# Mutating a minibinder against a Weeksellaceae DUF922 protein

The target, a DUF922 domain-containing protein from Weeksellaceae (possibly one domain of it): MRILNFLLIFVSLSCFAQKIEWTEGYKLTPSDFGGKNPNIQTEKAAGSMISLEYRVLSTSIWTGKIKVKIFPTFDRETSWIQQEYISDYLLNHEQKHFDIAKIYADKLQKIVNENIKTTEDFNENFQRLYNDIYDEYYAFQLTYDLETNHGLNIAKQKDYDLKISELLKNCNNK

The starting 67-residue minibinder: MSSEDEILELAKAIFDSLLKSALADDDDDDEVEVEVESATIEEDGDDVLLKIDIVMRKRRYRDFEFN

In the starting complex, the binder's helix lay against target Ile61 and Trp62, in a loop, and the helical stretch from Thr119 to Gln127. Its third and fourth strands followed the target's strand around Tyr54 to Thr59, passed the target's helical Tyr130, Tyr134 and Tyr138, and ended near target Lys44 and Leu152.

All structures and binding effects here were computed, and none was tested experimentally. Each design was compared with the parent, the best sequence up to that point.

## Asp25Thr/Glu43Phe/Ile52Gln

Asp25Thr/Glu43Phe/Ile52Gln scored level with the starting design, which remained the parent. Thr25 only grazed target Gln127, and Phe43 lost the glutamate's contact with target Ile3. In the binder's loop, Gln52 still met target Val56 but lacked the backbone hydrogen bond to Leu57. New contacts near the binder's tail may have offset these losses.

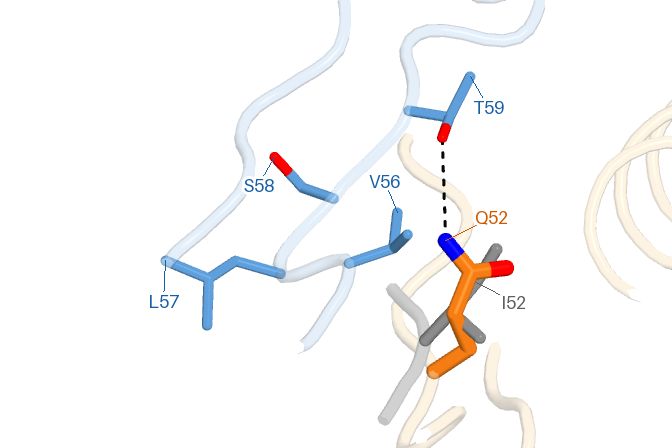
Ile52Gln beside target Val56 and Leu57, with the old side chain gray, the new one orange and target residues blue. Throughout, dashed lines are the polar contacts of just the one model drawn; the text counts only contacts that most of the models share.

## Leu10Arg/Asp25Gln

Leu10Arg/Asp25Gln outperformed the parent in silico and replaced it. Both positions lie in the binder's helix. Arg10 kept leucine's contacts with target Ile61 and Trp62 and added a hydrogen bond to the Ile61 backbone, a natural role for a greasy stem with a polar tip. Gln25 hydrogen-bonded to target Gln127, which aspartate had only touched. Either bond could have contributed.

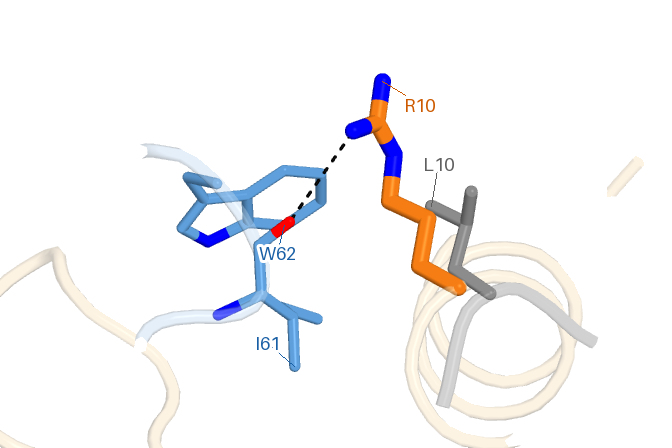
Leu10Arg with target Ile61 and Trp62.

## Ile7Trp/Gln25Met/Asp29Met

Ile7Trp/Gln25Met/Asp29Met left predicted binding essentially unchanged and was set aside. The larger Trp7 met the same target residues as isoleucine, Ile61 and Trp62. Met25 traded its hydrogen bond for packing against target Gln127 and Tyr130, while binder loop position 29 stayed off the interface.

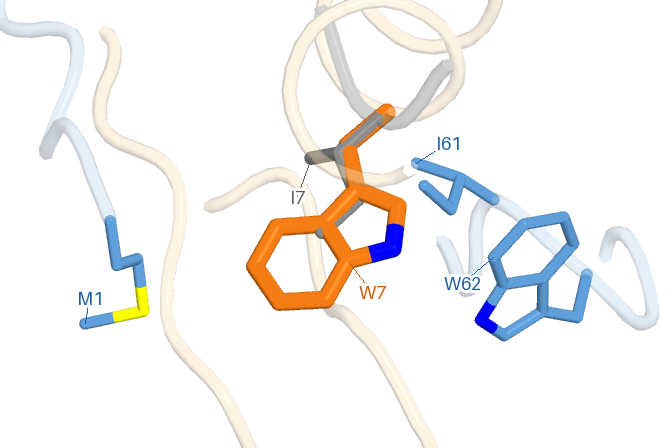
Ile7Trp with target Ile61 and Trp62.

## Tyr61Arg/Arg62Phe/Phe66Lys

Tyr61Arg/Arg62Phe/Phe66Lys was a better predicted binder and became the parent. In the binder's fourth strand, Arg61 replaced a loosely engaged tyrosine, lying against target Gly47 and Met49 and hydrogen-bonding to the Thr78 backbone. Phe62 kept arginine's contacts with target Tyr138 and Gln141, added Ile50 and His97, and paired its backbone with Ser48.

In the tail, where phenylalanine had made only glancing contacts, Lys66 hydrogen-bonded to target Gln82 and the backbones of Thr42 and Glu43. The aromatic ring at 62 plausibly suited its partly hydrophobic surroundings, and lysine the polar loop, but no mutation was tested alone.

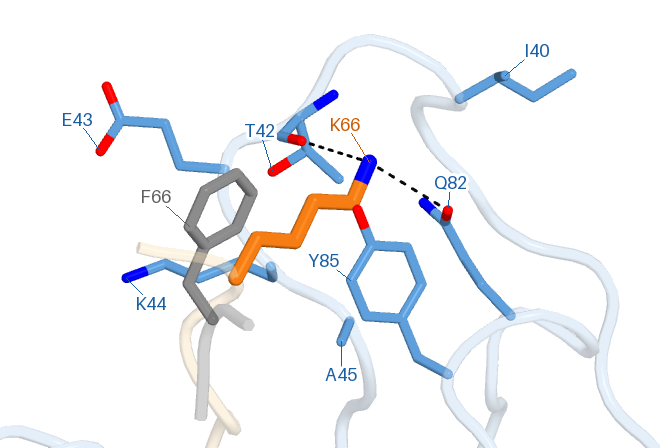
Phe66Lys with target Thr42, Glu43, Gln82 and Tyr85.

## Arg10Thr/Lys58His/Asp63Tyr

Arg10Thr/Lys58His/Asp63Tyr was far inferior by the score and was discarded. Thr10 touched target Thr119 in place of Ile61 and Trp62, and binder Glu6 and Ile7 also lost Trp62. His58 kept its backbone pairing and hydrogen-bonded to target Tyr130 and Tyr134. Tyr63 retained aspartate's contacts and added target Gly47 and Trp80. The helix's weakened hold on the loop is a plausible cause, though unproven.

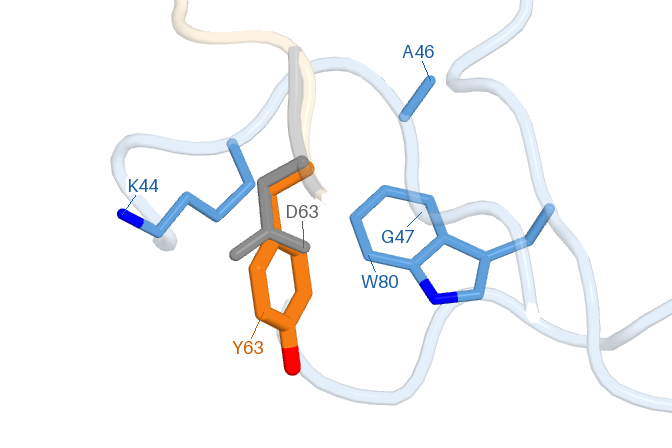
Asp63Tyr with target Lys44, Gly47 and Trp80.

## Ala22Lys/Lys51Glu/Asp63Glu

Ala22Lys/Lys51Glu/Asp63Glu was expected to reduce affinity sharply, so the parent stayed. Lys22 gained a backbone-mediated hydrogen bond with target Gln127 as binder Ala24 lost one. Glu51 drew away from target Ser58, and binder Met56 lost target Tyr130. Glu63 preserved aspartate's contacts with target Lys44 and His150. These modest changes do not explain so large a drop.

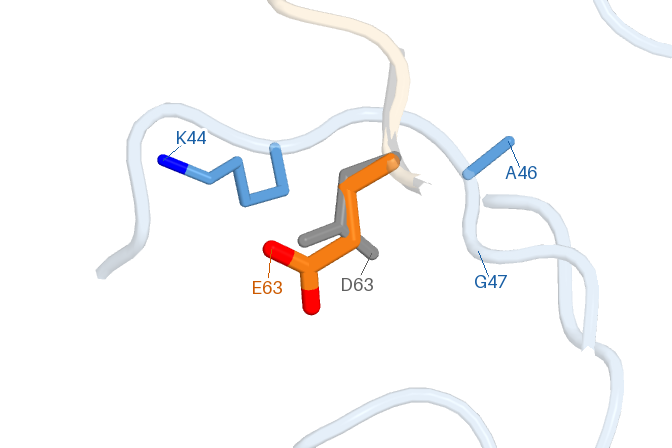
Asp63Glu with target Lys44, Ala46 and Gly47.

## Ile52Pro/Val55Ser

Ile52Pro/Val55Ser was superior by the score and was carried forward. Pro52 stayed against target Val56 but lost the backbone hydrogen bond to Leu57, while binder Asp53 gained one with Val56. Proline's rigidity may have settled the loop leading into the fourth strand. Ser55 hydrogen-bonded to target Arg55, which valine had merely touched, and also met Glu53. A hydroxyl suits those charged neighbors, although the two mutations' effects could not be separated.

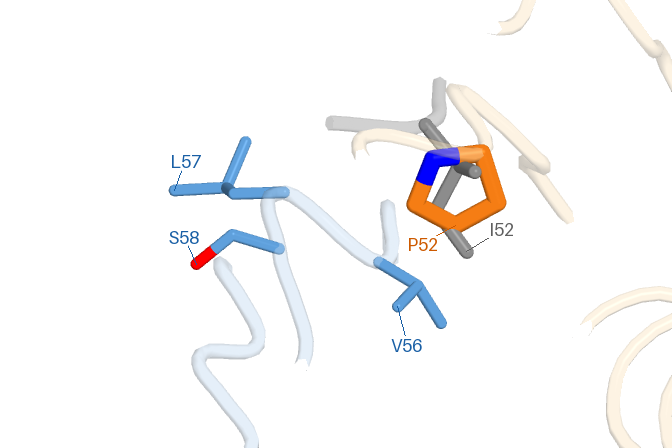
Ile52Pro with target Val56, Leu57 and Ser58.

## Arg59Phe/Arg60Ala

Arg59Phe/Arg60Ala performed like the parent in silico and was not kept. Phe59 lay against target Met49 and Ser51 but gave up the salt bridge to Asp75. Ala60 lost the hydrogen bond to target Tyr134 while preserving backbone pairing with Ile50 and contact with Tyr138. Neither arginine's polar tip appeared essential.

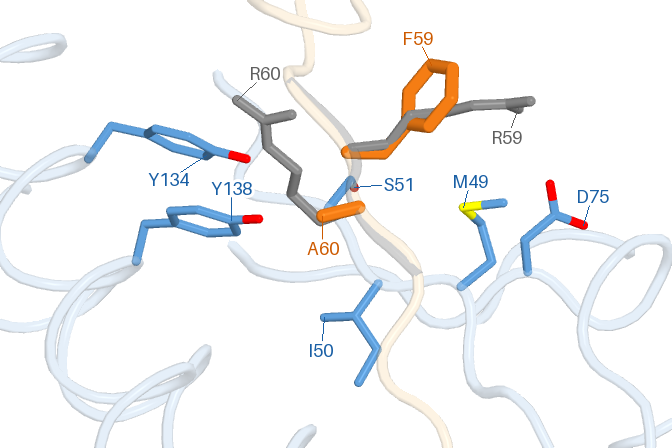
Arg59Phe/Arg60Ala with target Met49, Ile50, Asp75, Tyr134 and Tyr138.

## Glu31Asn/Val48Ile

Glu31Asn/Val48Ile made no clear difference to the score, and the parent stood. Binder loop position 31 had no lasting target contact with either residue. In the third strand, Ile48 kept valine's backbone pairing and side-chain contact with target Ile61 but lost Trp62.

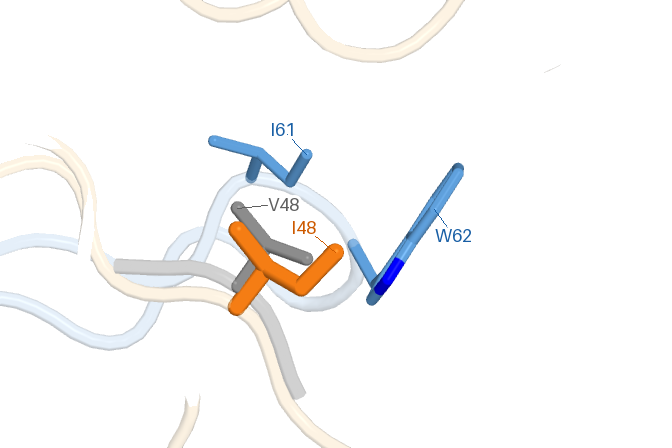
Val48Ile with target Ile61 and Trp62.

## Glu6Asp/Arg57Met

Glu6Asp/Arg57Met was a much poorer predicted binder and was dropped. It could not be placed reliably on the target, so its contacts were unknown. In the parent, Glu6 touched target Trp62, and Arg57 lay against target Lys19 and Ser51 while forming a salt bridge with Glu53. Methionine cannot make that bridge, and the shorter aspartate might have fallen short of Trp62.

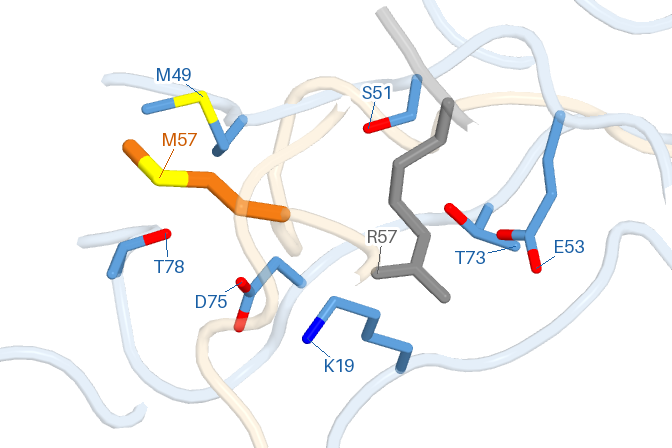
Arg57Met laid onto the parent's pose, with target Lys19, Ser51 and Glu53.

## Val48Ile/Asn67Pro

Val48Ile/Asn67Pro was neither superior nor inferior by the score and was not adopted. Ile48 again held target Ile61 without Trp62. The terminal Pro67 rested against target Tyr85 and Leu152, where asparagine had only brushed Leu152, but the added contact brought no evident net gain.

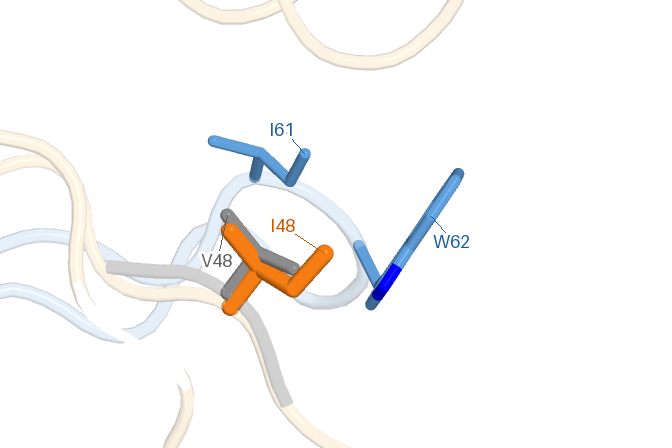
Val48Ile beside target Ile61 and Trp62.

## Arg57Tyr/Phe62Asp

Arg57Tyr/Phe62Asp underperformed badly in silico and was rejected. No dependable binding arrangement emerged. Tyrosine removed the positive charge that had paired with target Glu53, and aspartate put a small charged group where the ring had met target Ile50, His97 and Tyr138. Either could have been damaging.

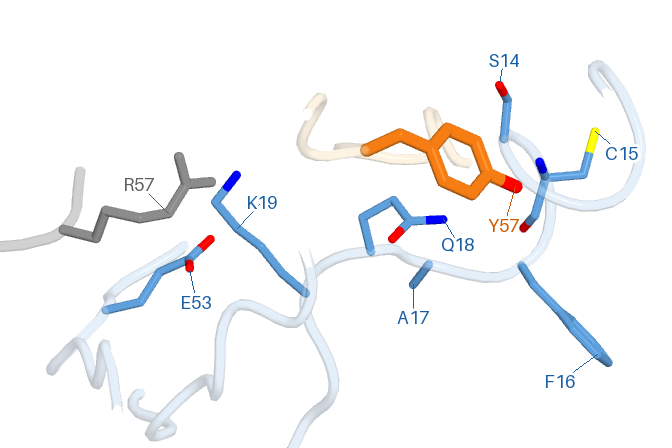
Arg57Tyr laid onto the parent's pose, with target Lys19 and Glu53.

## Asp26Ala/Arg59Phe/Glu65Ser

With Asp26Ala/Arg59Phe/Glu65Ser, expected affinity stayed about the same, and the parent was retained. Binder position 26 remained off the interface, and Phe59 again exchanged the target Asp75 salt bridge for contact with Ser51. Ser65 replaced a salt bridge to target Lys44 with a hydrogen bond and kept its backbone pairing with His150, suggesting that the charge was dispensable.

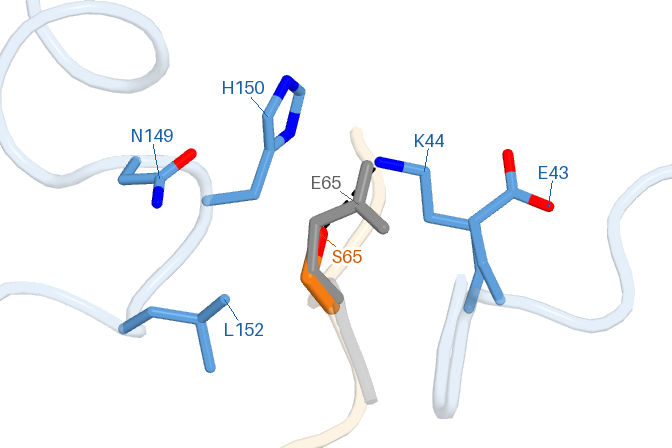
Glu65Ser with target Lys44, His150 and Leu152.

## Gln25Leu/Arg60Val

Gln25Leu/Arg60Val matched the parent in silico without displacing it. Leu25 lost glutamine's hydrogen bond, made in this parent to target Asn131, but nestled against Phe126, Gln127 and Tyr130. Val60, like alanine earlier, kept target Ile50 and Tyr138 without bonding to Tyr134. Hydrophobic residues seemed acceptable at both positions.

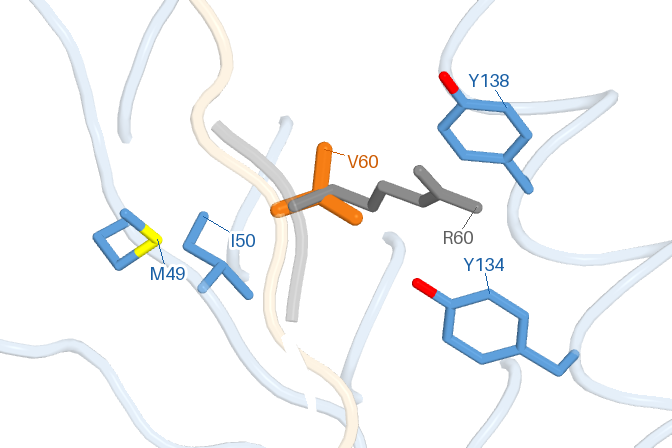
Arg60Val with target Ile50, Tyr134 and Tyr138.

## Gln25Asn/Glu65Arg

Gln25Asn/Glu65Arg was a comparable predicted binder and was not taken forward. The shorter Asn25 lost the bond to target Asn131 and scarcely reached Gln127. Arg65 formed a salt bridge with target Glu43 in place of Lys44, hydrogen-bonded to Asn149 and kept the backbone pairing with His150. With both charges on offer, this target loop apparently accommodated either sign.

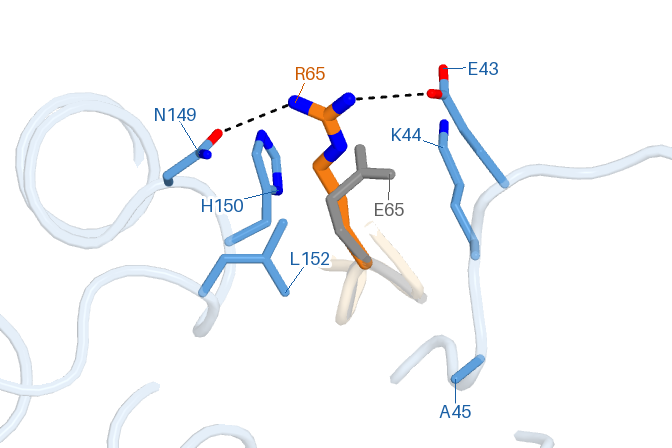
Glu65Arg with target Glu43, Lys44, Asn149 and His150.

## Ile14His/Arg57Ile

Ile14His/Arg57Ile scored far below the parent and was abandoned. Its position on the target was uncertain. Histidine put a polar ring where the binder's helix had made hydrophobic contact with target Ile61, and isoleucine could not form the salt bridge to target Glu53. Every replacement of Arg57 had now accompanied a large drop, which implicated it, though always alongside another mutation.

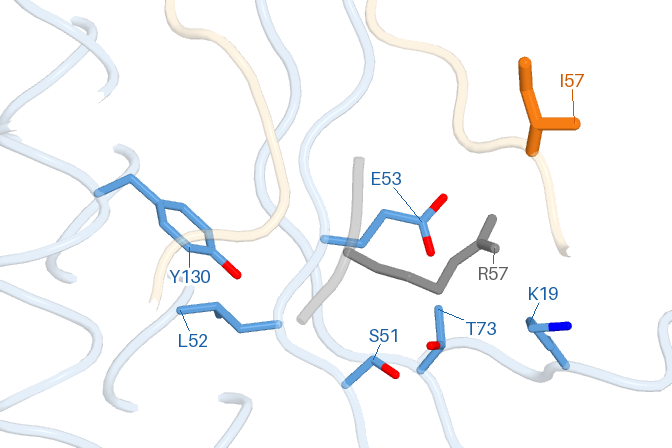
Arg57Ile laid onto the parent's pose, with target Lys19, Ser51 and Glu53.

## Leu49Phe/Leu50Asp

Leu49Phe/Leu50Asp was expected to reduce affinity greatly and was not kept. The modeling gave no trustworthy complex. In the parent's third strand, Leu49 touched target Ser60, while Leu50 lay against target Thr59 and paired with its backbone. Aspartate favors strands poorly and may have disrupted this pairing, although the bulkier phenylalanine could also have contributed.

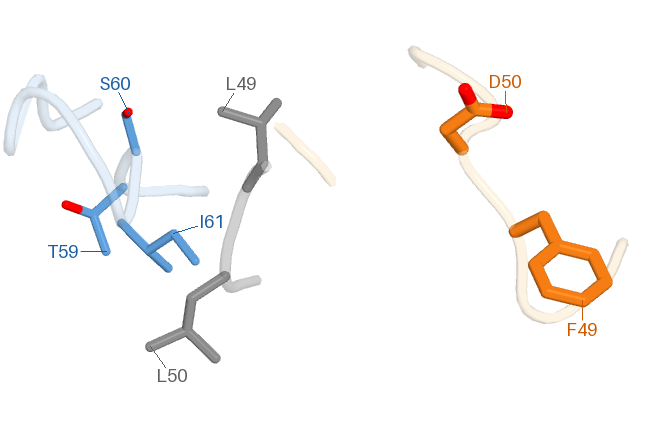
Leu49Phe/Leu50Asp laid onto the parent's pose, with target Thr59, Ser60 and Ile61.

## The best design overall

The best design carried Leu10Arg/Asp25Gln/Ile52Pro/Val55Ser/Tyr61Arg/Arg62Phe/Phe66Lys. It far outperformed the starting design in silico, and its interface was modeled with confidence.

Its sequence: MSSEDEILERAKAIFDSLLKSALAQDDDDDEVEVEVESATIEEDGDDVLLKPDISMRKRRRFDFEKN

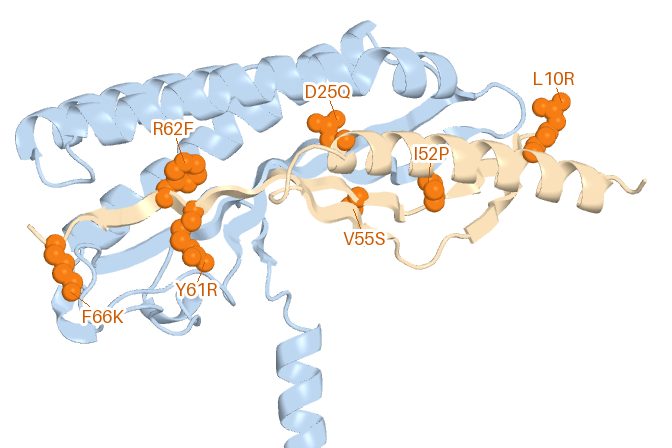
The final complex, with the target pale blue, the binder pale orange and side chains that differ from the start as orange spheres.

## What this target wants from a binder

The predictions favored extensive backbone pairing, from binder Val48 and Leu50 through the fourth strand and into the tail. Along this path they favored proline at 52, a small polar residue at 55, arginine at 57 facing target Glu53, and long basic side chains at 61 and 66 that reached target backbone. Aromatic rings filled two sites, binder Phe62 by target Ile50 and Tyr138, and binder Phe64 by target Tyr89, Leu90 and His93, though position 64 was never varied.

On the binder's helix, the favored arrangement was Arg10 with hydrophobic residues at 7 and 14 against the target's Ile61 and Trp62 loop. Binder positions 25, 59, 60 and 65 tolerated varied chemistry.

The predictions argued against removing Arg57, placing aspartate at 50 or 62, shortening Arg10 to threonine or putting histidine at 14. Both designs that replaced Asp63 also scored far lower, for reasons its contacts did not reveal. Because mutations always came in groups, each of these preferences remains an inference.